Biochemist: The target is the ADP-ribose pyrophosphatase YjhB, a NUDIX family protein from Bacillales.

Target sequence: MNYIRHLRSMVGHEKVLMVVAGALVFNEKNQLLLQLRTDSESWGVPGGFMELDESVQDTARREVFEETGLILKEMELFGIYSGPQKHKVFGNGDQAAVVEICFSCQSYEGELVNENEESLSNRFFDLDDLPDYIFQDHQQVIDDVKNQRETPVVG

Starting minibinder: SRPMTLMEKMLRNLRILARQSGSPAIERFVAFLERDLGGEVEGMTNVQLFRLFQDIVDLFAEAKAKGLSAEEQIRRFRELVRKVRQ

Modelled complex:
């Protein structure tokens, strides 16, 4: 039983602290990888919830692999995002106050997967031609990328 | 349809890497994994399984560089499984 499912069996829908980790993945043309999310039909950064007994780096690598098929190599810390704006209410009523760890990565292996249950599409975009519908939770980190904010960001 | 498990995603990726390797020995090793990995990793968490996956990818690189037979790759894989279970 994974940690998140186990925790919910004990606390139900109550608001809990959770850690999310993901990665800003750039290809050789300096284009940013975004995924079209099925739940919101908006473009976001790949990532997901941390499990017990893994580092935030492991979380980011695992979640990016699960969602995109890419195996990340060297990563740098891009930023840490927290605060009241990181409150989430999920479709089933579960609530989380999220601390989000975001890495950047320019080195990866594997083939990009363009279809799965968590994503309608995975695509690389030019930073000056990003899609219109950005996942609300990732608007701040994407703005920080575009504005070349000094890293690591504490947002 | 049912979402793929982490193990299923791992096996798909390993098959792609095996085909790209041009190594019949690596392809035979992946055939073994496709048949037997589920039994070998029974009881592992997704964290453990993903760590094992990363080690298998590293083993592919070594196997190609050194010309390891499928039998040698299986033996090293089982060592990796034992380490993860400790």
């Amino acid at each position: 039983m994974n940690y998140i499912r186990h925790l919910r069996s004990m606390v139900g829908h109550e608001k809990v602290l959770m850690v999310v980790a993901g990665a800003l993945v750039f290809n050789e043309k300096n284009q940013l990888l975004l995924q079209l999310r099925t739940d919101s039909e908006s473009w976001g950064v790949p990532g997901g919830f941390m499990e017990l007994d893994e580092s935030v780096q492991d979380t980011a690598r695992r979640e990016v692999f699960e969602e995109t098929g890419l195996i990340l190599k060297e990563m740098e810390l891009f930023g840490i995002y927290s605060g009241p704006q990181k409150h989430k209410v999920f479709g089933n009523g579960d609530q989380a106050a999220v601390v989000e760890i975001c890495f950047s990565c320019q080195s990866y292996e594997g083939e990009l997967v363009n279809e799965n249950e968590e994503s309608l599409s995975n695509r690389f975009f030019d930073l000056d031609d990003l899609p219109d519908y950005i996942f609300q939770d990732h608007q701040q980190v994407i703005d920080d990328v575009k504005n070349q904010r000094e890293t690591p960001v504490v947002g | 349809s049912r979402p793929m498990t982490l193990m299923e995603k791992m096996l798909r990726n390993l098959r792609i890497l095996a085909r790209q390797s041009g190594s019949p020995a690596i392809e035979r090793f992946v055939a073994f994994l496709e048949r037997d990995l589920g039994g070998e990793v029974e009881g592992m968490t997704n964290v453990q399984l993903f760590r094992l996956f990363q080690d298998i990818v590293d083993l592919f690189a070594e196997a190609k560089a050194k010309g390891l037979s499928a039998e040698e790759q299986i033996r090293r894989f089982r060592e990796l499984v034992r380490k993860v279970r400790q």

Structural biologist: The structures and effects we discuss are plausible computed predictions, and none has been measured.

Biochemist: Is it true that Phe53Leu in the binder would leave binding unaffected?

Structural biologist: No, predicted binding drops. From the binder's third helix, both side chains rest against the target's Phe65 and Ile71, but the smaller leucine may fill that greasy patch less fully. The starting design remains the running best.

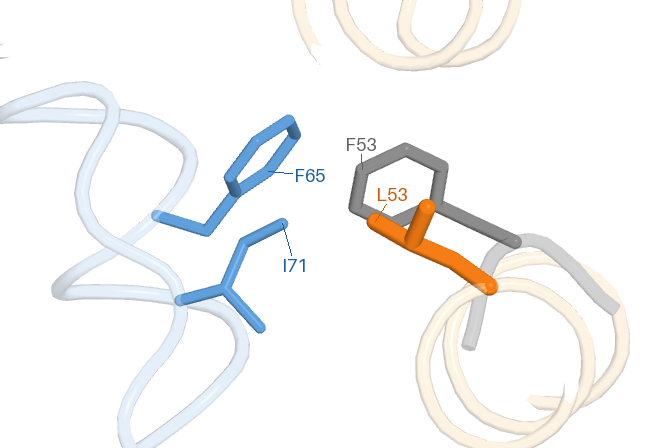
Phe53Leu beside target Phe65 and Ile71, with the old side chain gray, the new one orange and target residues blue. Here and below, any dashes link polar atoms that lie close in one sampled model; only those that persist from model to model count as bonds in the text.

Biochemist: If the binder carried Val41Thr/Thr45Asn/Ala61Lys, would it bind more strongly?

Structural biologist: Yes, modelled binding strengthens, making this the running best. Positions 41 and 45 stay off the target. Where alanine made no lasting contact, Lys61 forms a salt bridge with target Glu109, despite the target's positive Lys73 nearby. That bridge may help, though no swap is isolated.

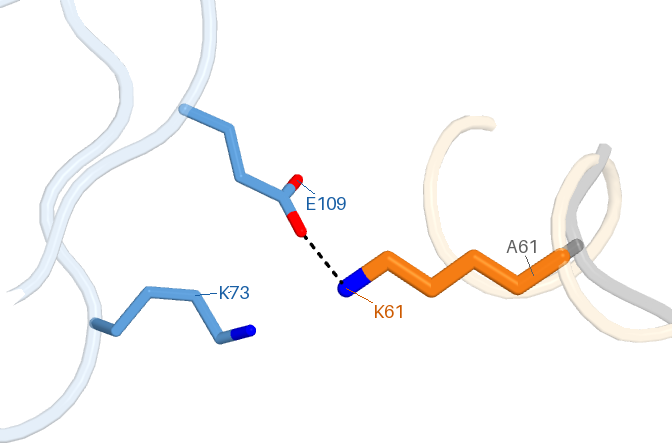
Ala61Lys with target Lys73 and Glu109.

Biochemist: Would you expect Asn13Gln/Gln20Arg/Phe53Leu to loosen the hold?

Structural biologist: No, the predicted hold tightens, and all three swaps join the running best. On the first helix, the longer Gln13 keeps the contact with target Phe65 and hydrogen-bonds to the backbones of Gly69 and Glu111. Arg20 turns a glancing contact with Glu111 into a salt bridge. Leu53 still meets Phe65 and Ile71; since it hurt alone, the gain probably comes from the other two.

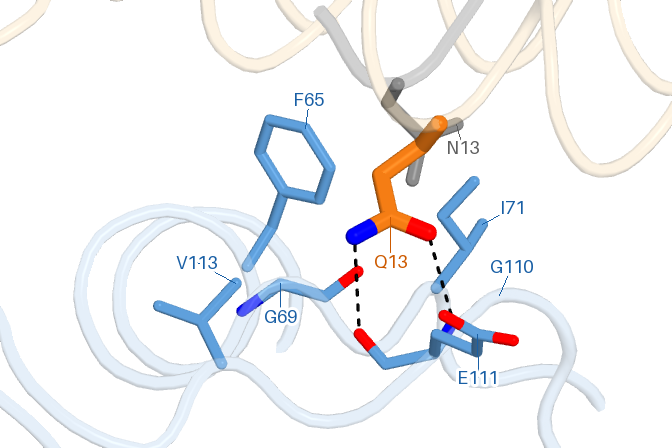
Asn13Gln among target Phe65, Gly69 and Glu111.

Biochemist: Briefly, how does Asn46Asp change binding?

Structural biologist: It leaves predicted binding about as is, so the running best stands. Asn46 only grazes target Arg62 and Glu66. Aspartate puts a negative charge near Glu66, apparently tolerable at the interface's edge.

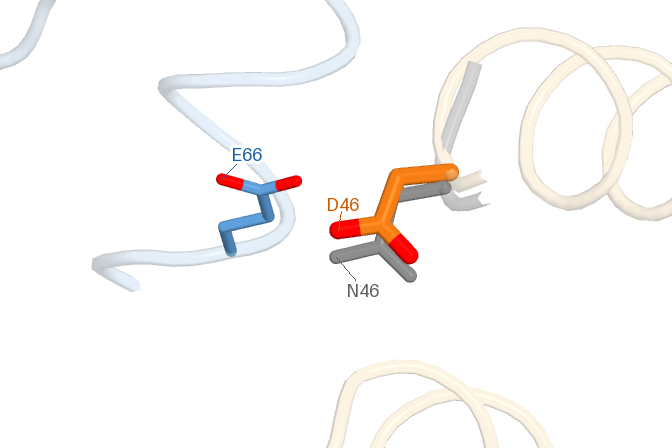
Asn46Asp near target Glu66.

Biochemist: Does Arg20Leu/Phe50Glu/Arg51His damage binding?

Structural biologist: It does; predicted binding suffers badly, with no reliable placement of the binder, and the design is dropped. In the running best, Arg20 pairs with target Glu111, Phe50 lies against Arg61, Arg62 and Phe65, and Arg51 hydrogen-bonds to Asp53's backbone. Disturbing all three together is probably too much.

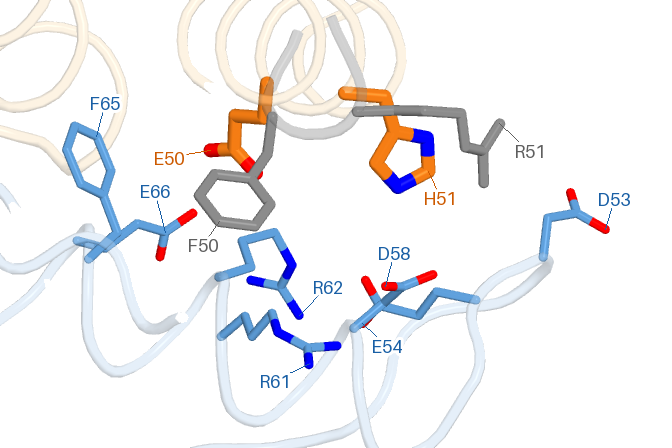
Phe50Glu and Arg51His laid onto the earlier design's pose, near target Asp53, Arg61, Arg62 and Phe65.

Biochemist: After Gln13Tyr/Val47Asn/Lys61Glu, does binding go down?

Structural biologist: Yes, it is predicted to fall sharply, so we keep the running best. The binding arrangement becomes too uncertain to read new contacts. Tyrosine may not reproduce Gln13's backbone hydrogen bonds, asparagine alters Val47's fit against target Glu51 and Glu54, and Glu61 could repel target Glu109.

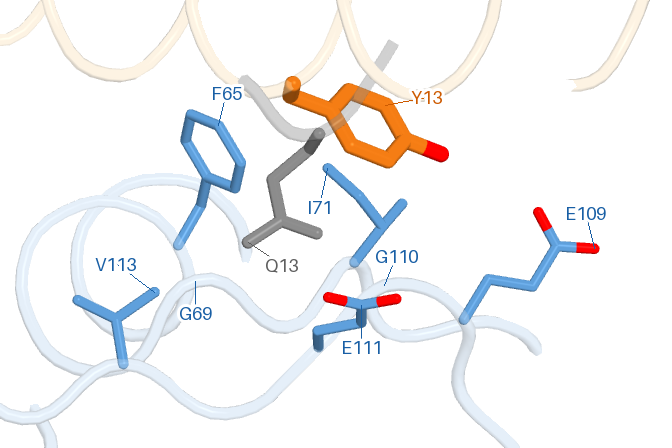
Gln13Tyr with target Phe65, Gly69 and Glu111.

Biochemist: Would Leu6Glu/Lys9Arg/Val47Arg leave binding untouched?

Structural biologist: No, computed binding drops steeply, no convincing complex emerges, and the swaps are discarded. Leu6 and Lys9 had leaned on target Phe65, with Lys9 also bonding to Glu66's backbone. A charge replacing leucine beside that ring is a plausible culprit, as is a bulky arginine replacing Val47.

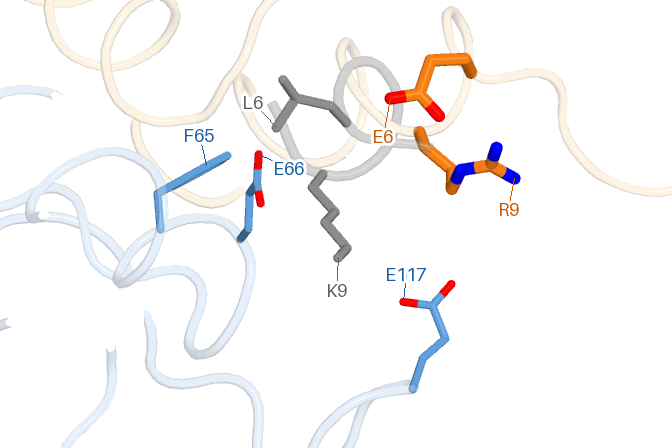
Lys9Arg and Leu6Glu laid onto the earlier design's pose, with target Phe65, Glu66 and Glu117.

Biochemist: Would the binder grip harder with Ile16Val?

Structural biologist: No, expected binding stays about the same, as does the running best. Both side chains sit against target Glu111, so isoleucine's extra carbon seems dispensable.

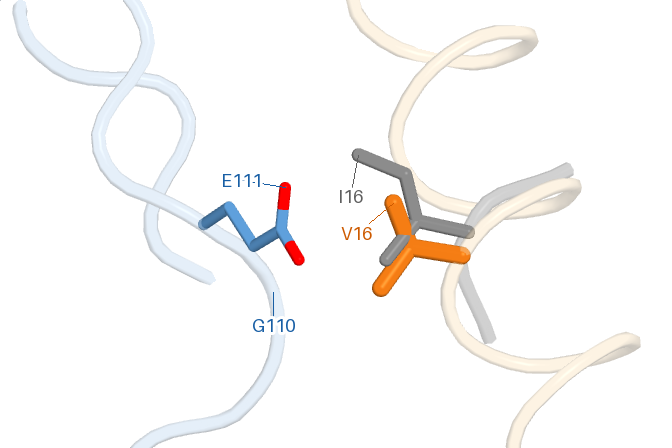
Ile16Val beside target Gly110 and Glu111.

Biochemist: Should Lys9Tyr/Gln13His/Phe50Gln loosen the hold?

Structural biologist: Yes, the modelled hold loosens greatly, leaving the binder's position unresolved, and nothing is kept. All three original residues touch target Phe65, and Lys9 and Gln13 also bond to the target's backbone. The swaps probably disrupt this cluster, though I can't apportion the blame.

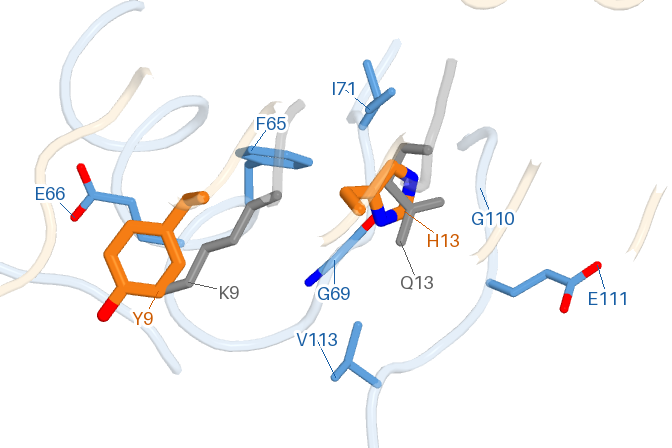
Gln13His and Lys9Tyr around target Phe65, Glu66, Gly69 and Glu111.

Biochemist: What does Lys9Gln/Leu17Asp/Lys61Arg do to binding?

Structural biologist: It severely erodes predicted binding, so the running best stays. Gln9 preserves lysine's contacts with target Phe65 and Glu66, and Arg61 bridges to Glu109. Suspicion falls on Asp17, which loses leucine's light touch on target Ile71, Glu109 and Gly110, while binder Leu53 slips off Ile71. A negative charge may suit this partly greasy, partly acidic spot poorly.

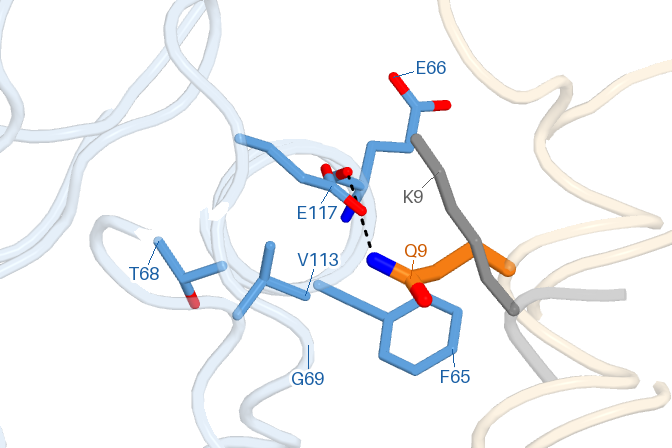
Lys9Gln near target Phe65, Glu66 and Glu117.

Biochemist: Is Met7Ala harmful to binding?

Structural biologist: It isn't; predicted binding improves, and this becomes the running best. Neither residue makes lasting contact with the target, so the contacts don't explain it. Alanine might favor the first helix's shape.

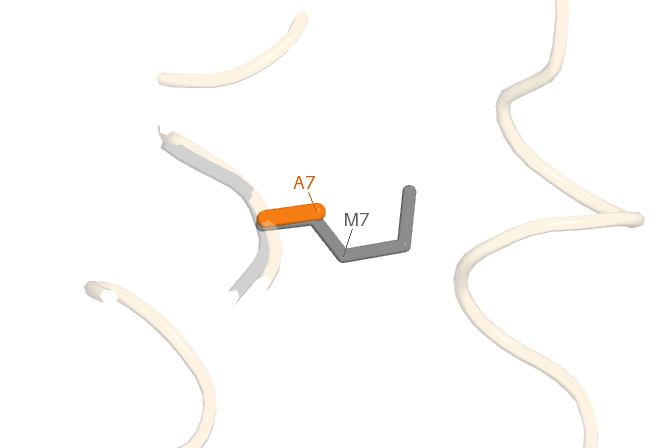
Met7Ala, with no target residue close enough to draw.

Biochemist: With Lys9Gln/Arg12Lys/Phe50Tyr, does binding fall?

Structural biologist: Yes, the prediction is weaker, and these swaps are set aside. Gln9 still bonds to the target's backbone but lacks the salt bridge Lys9 makes to Glu117 in the running best. Lys12 only brushes target Val113, where arginine rested, and binder Lys61 loses Glu109. Tyr50 keeps phenylalanine's partners, so the losses elsewhere seem likelier causes.

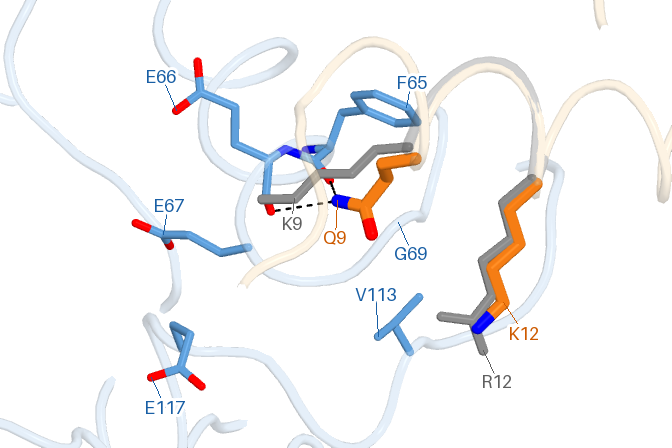
Lys9Gln and Arg12Lys with target Phe65, Glu66, Val113 and Glu117.

Biochemist: Is binding indifferent to Pro3Tyr/Asn46His/Lys61Ala?

Structural biologist: No, computed binding drops, and the running best holds. Tyr3, in a loop, settles against target Asn116 and Glu117, while His46 touches Glu51 and hydrogen-bonds to Glu66. Both original residues made only faint contact. But Ala61 gives up the bridge to Glu109, which may outweigh those additions.

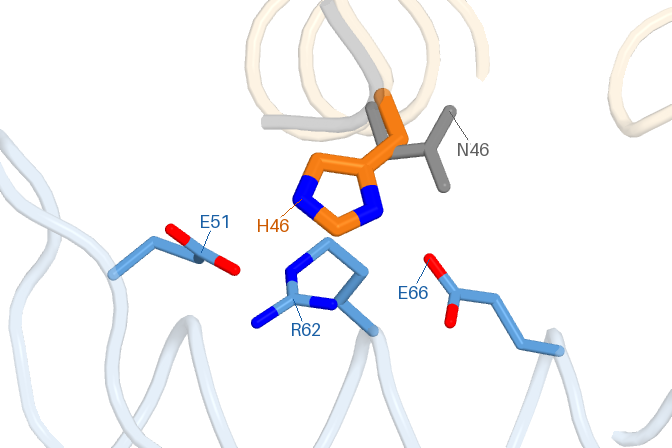
Asn46His among target Glu51, Arg62 and Glu66.

Biochemist: Would Pro3Arg/Leu17Glu/Arg20Glu strengthen binding?

Structural biologist: No, it is predicted to weaken greatly, so none carries forward. Arg3 reaches target Glu117, but Glu17 sits near the like-charged Glu109, and Glu20 loses arginine's bridge to Glu111. Binder Leu53 also leaves Ile71. This acidic target loop probably repels the added glutamates.

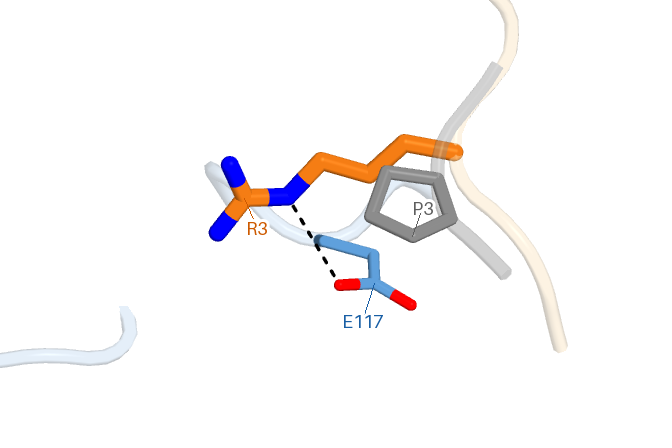
Pro3Arg beside target Glu117.

Biochemist: Do you expect a looser hold from Gln13Phe/Leu53Val/Lys61Thr?

Structural biologist: Yes, a much looser predicted hold, and the running best is unchanged. Phe13 spreads over target Phe65, Ile71, Glu109 and Gly110, but its ring cannot make glutamine's hydrogen bonds. The shorter Val53 loses Phe65 and hardly reaches Ile71, and Thr61 loses Glu109. Any of these could contribute.

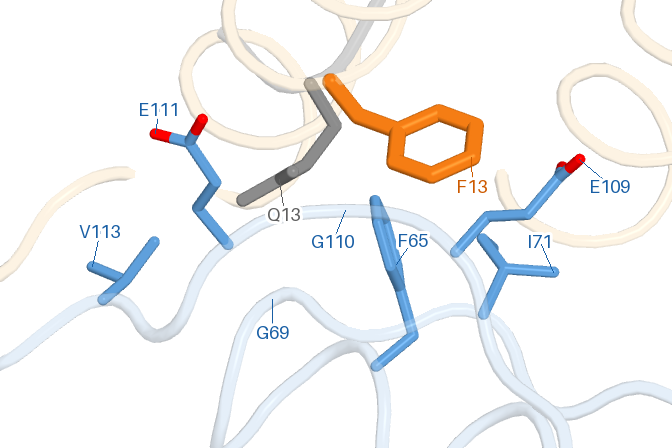
Gln13Phe against target Phe65, Ile71, Glu109 and Gly110.

Biochemist: How does Arg20Met affect binding?

Structural biologist: It erodes predicted binding heavily and is not kept. Methionine is long but uncharged, so the salt bridge with target Glu111 disappears, and binder Lys61 loses Glu109 too. As a lone swap, it is good evidence that Arg20 anchors this side of the interface.

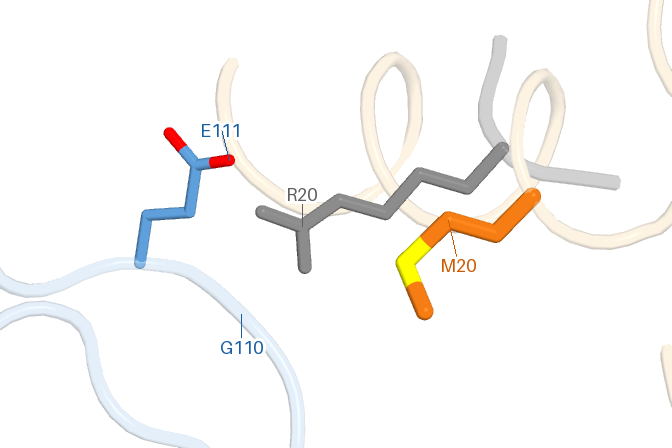
Arg20Met near target Gly110 and Glu111.

Biochemist: Which design comes out best overall?

Structural biologist: The one carrying Met7Ala/Asn13Gln/Gln20Arg/Val41Thr/Thr45Asn/Phe53Leu/Ala61Lys. It is predicted to bind far better than the start, with a confidently modelled interface.

Final sequence: SRPMTLAEKMLRQLRILARRSGSPAIERFVAFLERDLGGETEGMNNVQLFRLLQDIVDLFKEAKAKGLSAEEQIRRFRELVRKVRQ

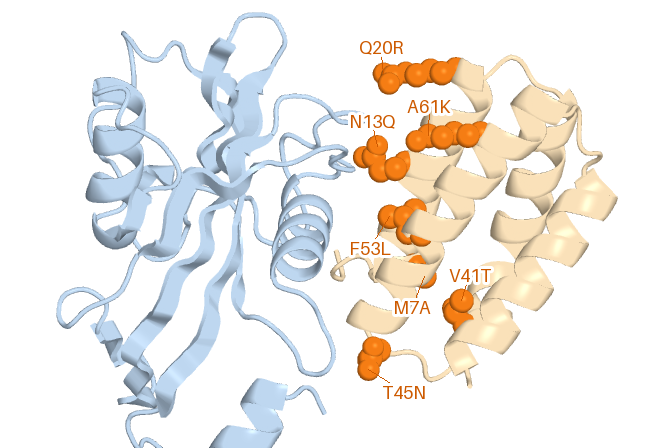
The whole final complex, with the target pale blue, the binder pale orange and side chains that differ from the start as orange spheres.

Biochemist: What does this target want from a binder?

Structural biologist: The predictions favor a hydrophobic cradle for target Phe65, built from binder Leu6, Met10, Phe50 and a large greasy residue at 53 that also reaches Ile71. Leucine serves there, although phenylalanine did better in the only direct comparison. Glutamine at 13 supplies hydrogen bonds to the target's backbone, and Arg12, Val47 and Arg51 add contacts around the edges.

They also favor positive side chains facing the target's glutamates: Arg20 for Glu111 most clearly, then Lys61 for Glu109 and Lys9 for Glu117. Positions 16 and 46 tolerate the conservative swaps tried, and alanine is preferred to methionine at 7.

Above all, they argue against removing the charge at 20. Acidic residues at 6, 17 or 50 and rings at 13 also look unfavorable, though those appear only alongside other swaps.